Engineer: An arginine on a target helix lies against aromatic and acidic side chains of the starting binder, a 67-residue minibinder. The target is an acetyltransferase from Youngiibacter.

Target sequence: MDNINVRLADQGDINRIAELFDRLCDRLESGINYPGWKKGVYPDRRTAELYVGKGELHVITVGGRIAGTIVLSNEPEDAYEEVKWRYDWEYDKILVIRTFTVDPEFWGKGLGERLLDHASSFGIINGIKAMRLDVLETNIPAIRLYENSGFEYAGTVDLRLNIPGLKWFRLYEKKI

Starting binder: MSLTPEEEFRRKLEEMKEAIKAGRLPMRELLRYYVKAVFAAADDPELSEKFDKAFDEVWKELLRELQ

Modelled complex:
Amino acid sequence: MDNINVRLADQGDINRIAELFDRLCDRLESGINYPGWKKGVYPDRRTAELYVGKGELHVITVGGRIAGTIVLSNEPEDAYEEVKWRYDWEYDKILVIRTFTVDPEFWGKGLGERLLDHASSFGIINGIKAMRLDVLETNIPAIRLYENSGFEYAGTVDLRLNIPGLKWFRLYEKKI
Amino acid sequence: MSLTPEEEFRRKLEEMKEAIKAGRLPMRELLRYYVKAVFAAADDPELSEKFDKAFDEVWKELLRELQ
């Protein structure tokens, strides 16, 4: 039986995280690319370098192998100010979820739910009152996961990326 | 000034690099700028590759200097 563990990533994890991102992007390109991500652009090694360096990237491991990521930060996207959130705490009380990934080899094993549970527990320990995220409006699998995990719809906004097909994002919030 | 797209990209990267070194801009904004630029150049593989190489040079320099 393989042990499942969630922990903050460190510099030694960067190569393996980058490899996970590459495998994920390869799979997205060969199938339905629900998040609209691009190999070698986002998420990629530089994404891992940034968020590991900031102490914001957490990994889930299965038998010691890195099988997924979640980035937890207090920084919103600019467009988050365009919606009236149900709760109006300052961002030092809000965690924003980014780069939430599961290695395709490990899909269907509940690892996404485990990562979201970790985000809640981590937030509570650190005095966080709510979690927020954005998701492409056509990313139905991710939307379903967030809604089943207790996230509530807060509005749809243009994230101002100016990338065809990556315009309208649903914003979600979960009180914790 | 009449700069090519690559020259404009490199000029902007240098501006952002200096702002980051000075503590006026977080590295996340540089990564965001790169992502937008590559998606905007998606129909021009040669330009996209030039953007990637130019960005990588700046990114690696910043990682070395800010660690």

Analyst: That is the target's Arg46, and the binder faces it and the nearby loops with its second and third helices. Every structure and binding effect here is computed, not measured.

Engineer: The first variant makes Lys36Gln, Phe39Tyr and Phe51Tyr in the binder. Lys36 hydrogen-bonds to the backbone of target Arg160, Phe39 rests on target Lys38, Ile163 and Leu166, and Phe51 has no steady partner. What happens to binding?

Analyst: It is predicted to strengthen, making this the current lead. Gln36 and Tyr39 hydrogen-bond to the target backbone at Leu161 and Gly36 respectively, while Tyr51 stays unengaged. Those bonds may help, but no change is isolated.

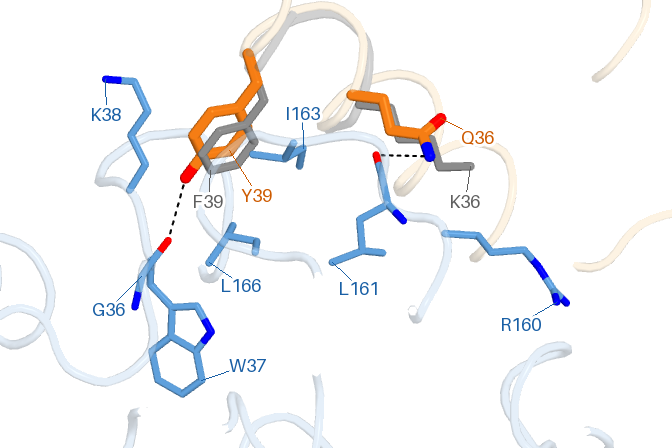
Phe39Tyr and Lys36Gln near target Gly36, Lys38, Arg160 and Leu161, with old side chains gray, new ones orange and target residues blue. Dashes in these pictures mark polar contacts in a single prediction; the text counts only contacts that most of the models share.

Engineer: Which way does binding move with Arg28Ile, Asp56Gln and Trp59Val? Arg28 forms salt bridges with target Glu75 and Glu77, Asp56 pairs with target Arg46, and Trp59 covers target Arg46 and Leu50.

Analyst: Sharply downward in the prediction, with no reliable placement of the binder. Losing charge pairs and a large ring together is probably too much.

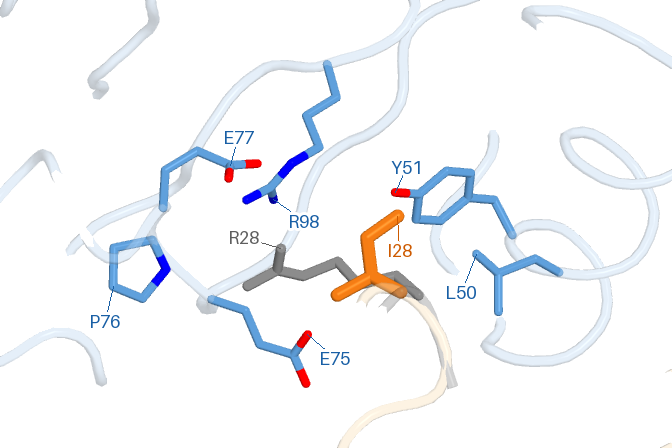
Arg28Ile, laid onto the earlier pose, near target Glu75, Glu77 and Arg98.

Engineer: Binder Pro26, in a loop, only grazes target Glu75. Is Pro26Tyr harmful or helpful?

Analyst: Harmful, the model suggests. Tyrosine does pack against Glu75, so the contacts don't explain it. The loop may need proline's rigidity.

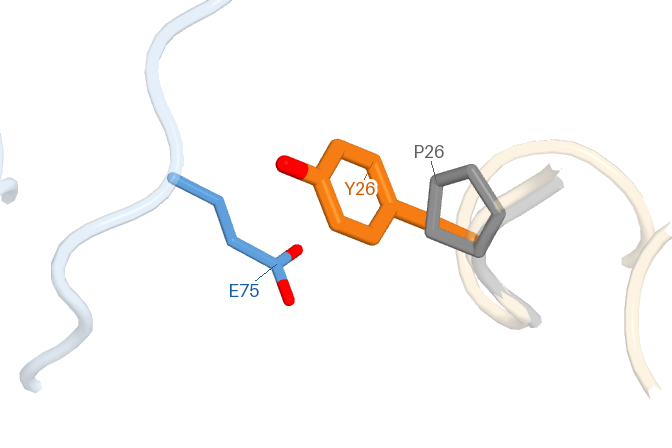
Pro26Tyr beside target Glu75.

Engineer: Take Arg28Asp, Tyr39Ile and Asp52Tyr. Arg28 holds the target's glutamates, Tyr39 bonds to target Gly36, and Asp52 pairs with target Arg46. Does that hurt or help?

Analyst: It hurts predicted binding badly. Asp28 finds target Lys54 but sits near the like charge of Glu75. Ile39 cannot make the backbone bond, and Tyr52 replaces a salt bridge with a hydrogen bond and packing. Any of these could contribute.

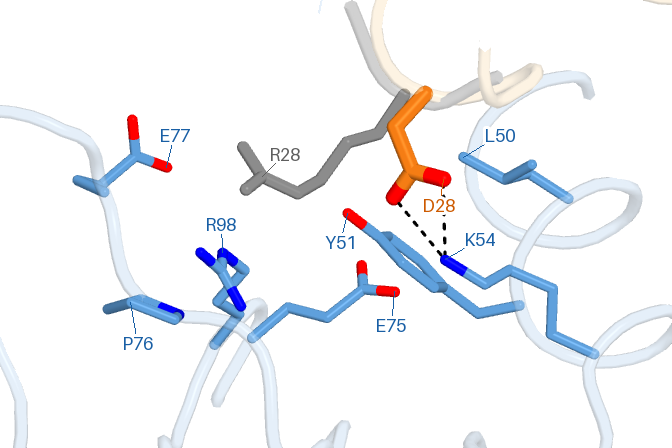
Arg28Asp among target Lys54, Glu75 and Glu77.

Engineer: Met27, on the binder's second helix, leans on target Leu50. What follows from Met27Ile?

Analyst: Much weaker computed binding. Isoleucine hardly reaches Leu50. Being shorter and branched near the backbone, it may fit this spot poorly.

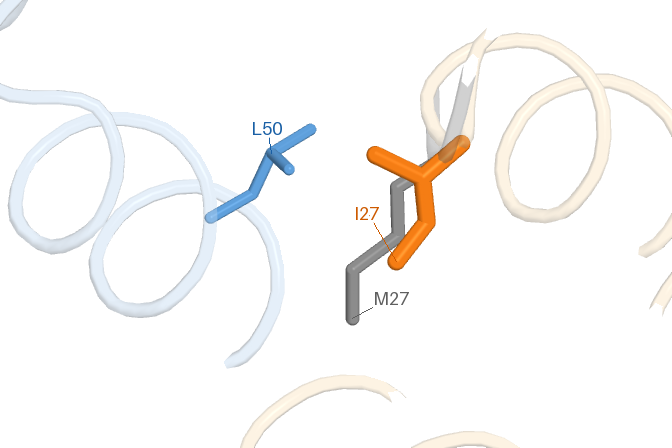
Met27Ile beside target Leu50.

Engineer: Binder Val35 sits against target Val41, and Asp52 pairs with target Arg46. Where do Val35Asn and Asp52Gln take binding?

Analyst: Nowhere; the prediction stays about flat, and the current lead stands. Asn35 keeps its packing and bonds to the Val41 backbone, while Gln52 only brushes Arg46 and Tyr39 loses its backbone bond. Gains and losses may cancel.

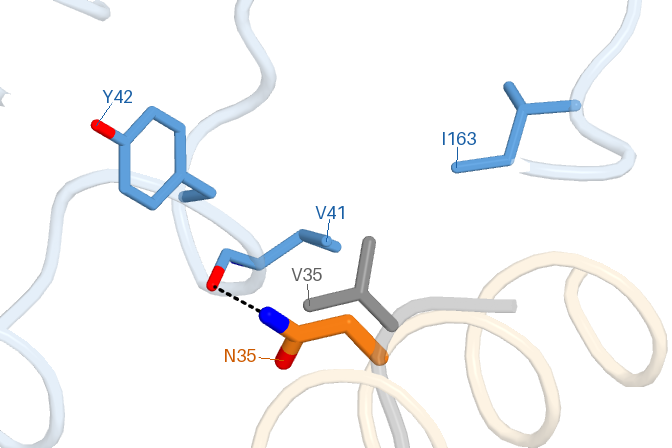
Val35Asn near target Val41, Tyr42 and Ile163.

Engineer: Are Arg28Leu and Tyr34Leu harmful or helpful? Arg28 has its salt bridges, and Tyr34 hydrogen-bonds to target Arg46.

Analyst: Very harmful, as modelled. Leu28 packs on target Leu50, and Leu34 scarcely meets Arg46. Plain hydrocarbon seems a poor substitute for these polar contacts, though the two effects can't be separated.

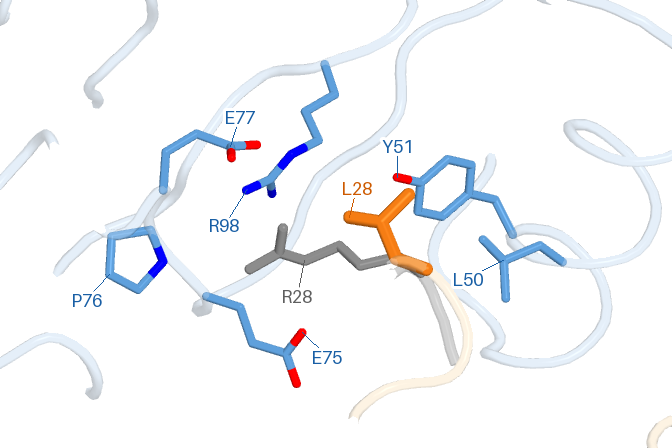
Arg28Leu near target Leu50, Glu75 and Glu77.

Engineer: Binder Gln36 bonds to the backbone of target Leu161. Does Gln36Glu hurt or help?

Analyst: It is expected to hurt. Glutamate packs against target Leu161 and Ile163, but the hydrogen bond is gone. The shape is nearly identical, so the backbone probably wants a donor, which glutamine and the original lysine both offer.

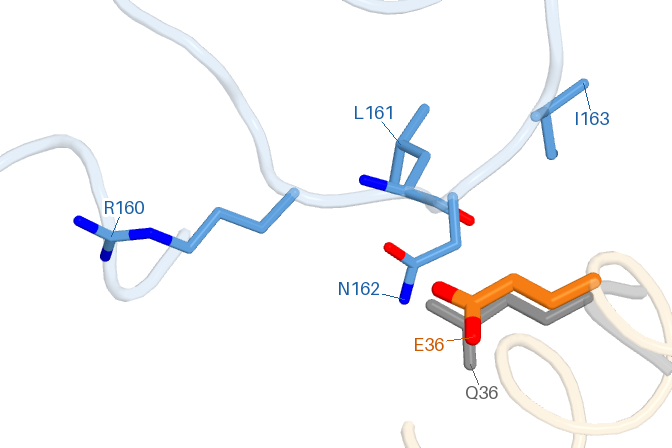
Gln36Glu near target Arg160, Leu161 and Ile163.

Engineer: Met27 touches target Leu50, and Arg28 pairs with target Glu75 and Glu77. What do Met27Arg and Arg28Glu do to binding?

Analyst: They weaken it in the model. Arg27 keeps the Leu50 contact, while Glu28 pairs with target Lys54 and lies close to Glu75. An arginine next door apparently doesn't make up for the reversed charge.

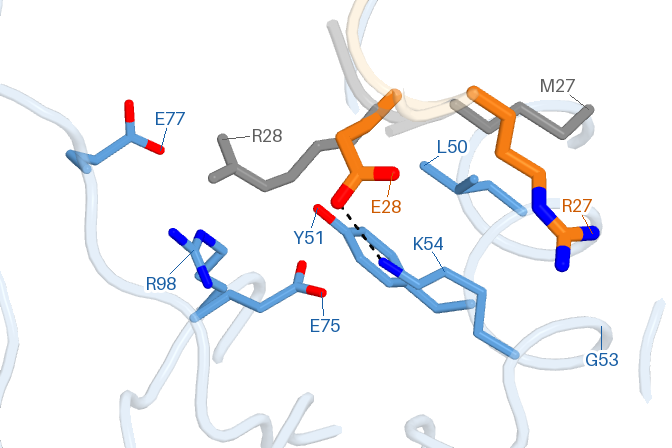
Arg28Glu and Met27Arg near target Leu50, Lys54, Glu75 and Glu77.

Engineer: Which direction does binding go with Arg32Glu and Tyr39Trp? Arg32 pairs with target Glu77, and Tyr39 bonds to target Gly36 while resting on target Lys38 and Ile163.

Analyst: Steeply downward, by the prediction. Glu32 now faces a like charge in Glu77, and Trp39 keeps the packing without the hydrogen bond. Repulsion is a plausible cause, but the bulkier ring may matter too.

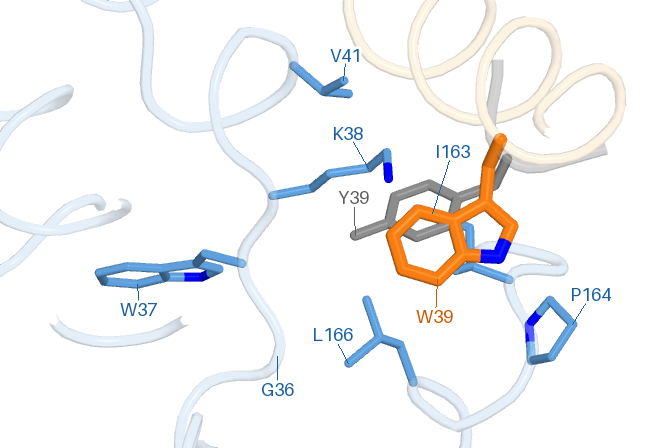
Tyr39Trp near target Gly36, Lys38 and Ile163.

Engineer: Binder Val35 contacts target Val41, Trp59 covers target Arg46 and Leu50, and Leu63 lies on target Glu49. Are Val35Ala, Trp59Lys and Leu63Glu harmful or helpful?

Analyst: Severely harmful, the model indicates, and the binder settles in a different pose. Ala35 meets target Thr138 and Ile140, while Lys59 and Glu63 move to target Ile32. Stripping out nonpolar surface likely undoes the original fit.

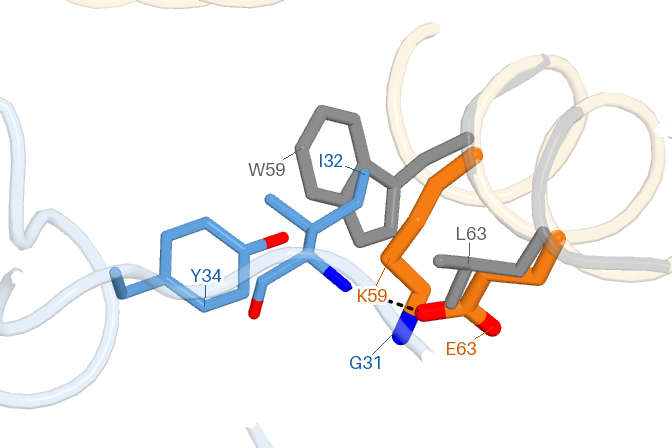
Trp59Lys and Leu63Glu near target Gly31, Ile32 and Tyr34, with the old binder laid onto the new pose.

Engineer: Say whether Leu31Phe with Tyr39Lys hurts or helps. Leu31 lightly touches target Arg46, Thr47 and Leu50, and Tyr39 lies between target Lys38 and Ile163.

Analyst: It hurts predicted binding greatly, and no dependable pose emerges. Phenylalanine might crowd the target helix, or the new lysine might be repelled by Lys38.

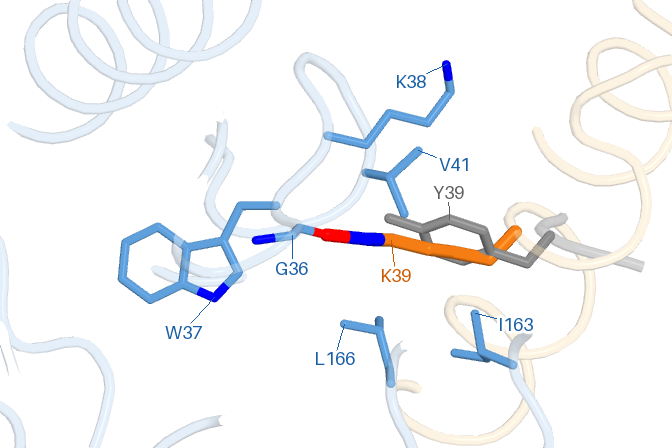
Tyr39Lys near target Gly36, Lys38 and Ile163.

Engineer: Binder Tyr34 hydrogen-bonds to target Arg46, and Lys60 has no lasting target contact. What comes of Tyr34Trp with Lys60Gly?

Analyst: Modelled binding strengthens, and this becomes the current lead. Trp34 packs on target Val41 and Arg46, while Gly60 stays out of contact. The broad ring may outweigh the lost hydrogen bonds at 34 and 39 and the lost Asp52 salt bridge, though the glycine's share is unknown.

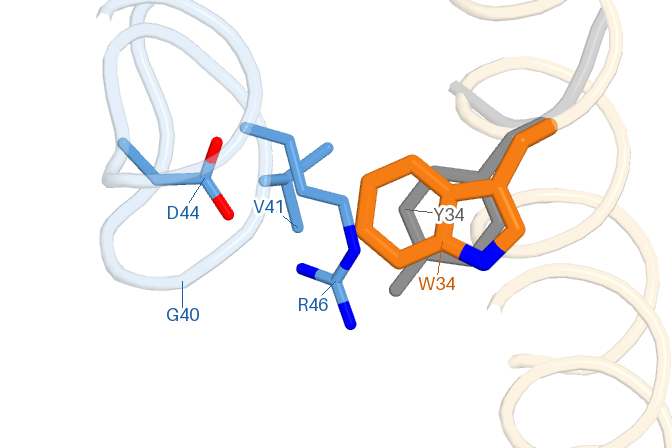
Tyr34Trp near target Gly40, Val41, Asp44 and Arg46.

Engineer: Tyr39 still rests on target Lys38 and Ile163, and the binder's terminal Gln67 skims target Gln11. Where does binding go with Tyr39Gln and Gln67Tyr?

Analyst: Downward, as computed. Gln39 retains only the Ile163 contact. Tyr67 reaches target Gly53 and Lys54, but binder Leu66 loses Gly53. The missing ring at 39 may be the greater cost.

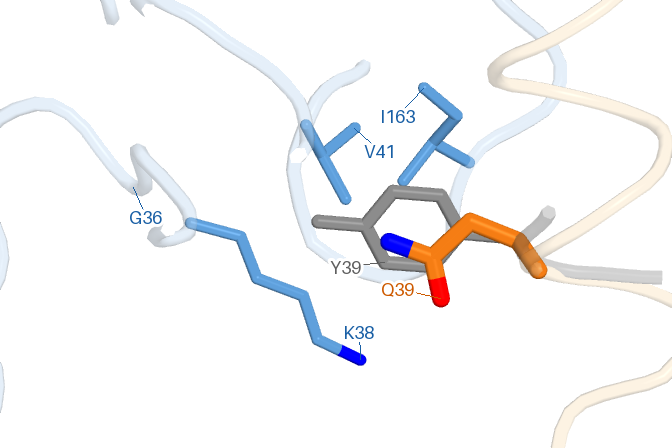
Tyr39Gln near target Lys38, Val41 and Ile163.

Engineer: Binder Val38, on the second helix, only just reaches target Val41. Is Val38Met harmful or helpful?

Analyst: Helpful, in the prediction, so it joins the current lead. Methionine packs against Val41, its longer, flexible chain probably closing a gap. Binder Arg28 and Leu31 also settle onto target Leu50 as Met27 leaves it, and Val35 gains target Tyr42.

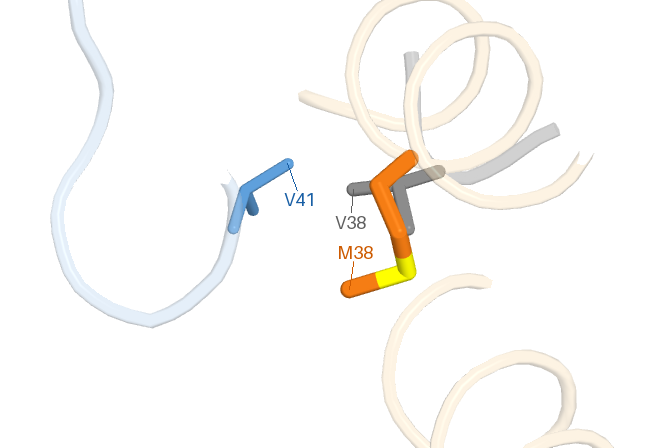
Val38Met beside target Val41.

Engineer: Do Arg28Tyr and Asp56Trp hurt or help? Arg28 pairs with target Glu75 and Glu77, and Asp56 with target Arg46.

Analyst: They hurt predicted binding heavily, leaving no trustworthy pose. Large rings presumably cannot stand in for these charge pairs.

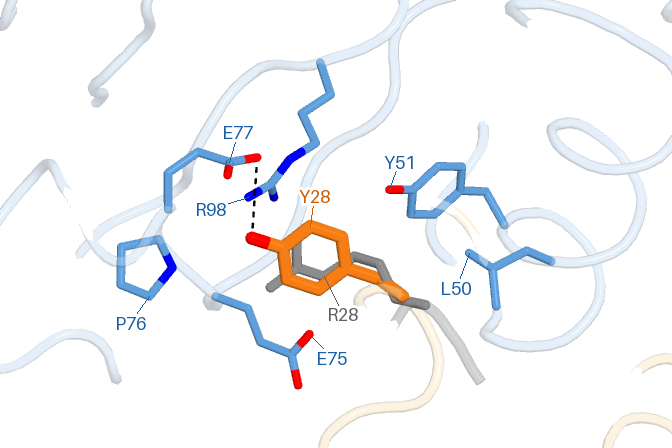
Arg28Tyr near target Leu50, Glu75, Glu77 and Arg98.

Engineer: Which design comes out best overall?

Analyst: The one carrying Tyr34Trp, Lys36Gln, Val38Met, Phe39Tyr, Phe51Tyr and Lys60Gly. Its predicted binding is far better than the starting binder's, and its interface is modelled with confidence.

Final binder: MSLTPEEEFRRKLEEMKEAIKAGRLPMRELLRYWVQAMYAAADDPELSEKYDKAFDEVWGELLRELQ

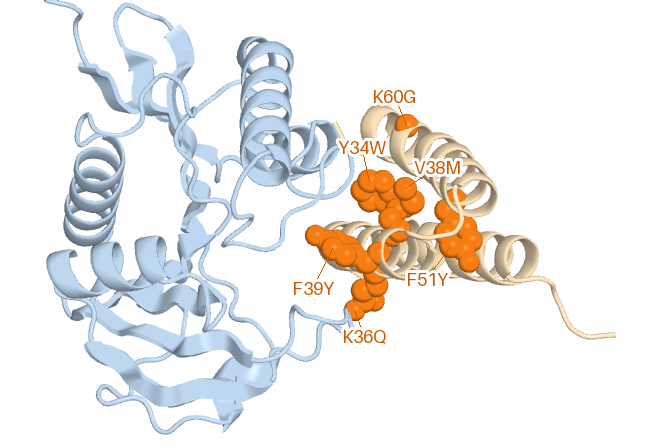
The whole final complex, with the target pale blue, the binder pale orange and side chains that differ from the start as orange spheres.

Engineer: So what does this target want from a binder?

Analyst: The predictions favor arginines at binder positions 28 and 32, facing the target's Glu75 and Glu77. Around target Arg46, they favor packing from Leu31, Trp34, Phe55 and Trp59, with Asp56 and the seemingly less essential Asp52 supplying opposite charge. Leu63 adds packing on target Glu49.

Along the target's loops, they favor nonpolar contact with Val41 from Val35 and the longer Met38, a hydrogen-bond donor at 36, and tyrosine at 39 against target Lys38 and Ile163.

They disfavor acids at binder positions 28, 32 and 36, isoleucine at 27, and giving up Pro26. Every variant replacing Arg28, Tyr39 or Trp59 also fares worse, but each carries other changes, so the case for those residues rests on a recurring pattern.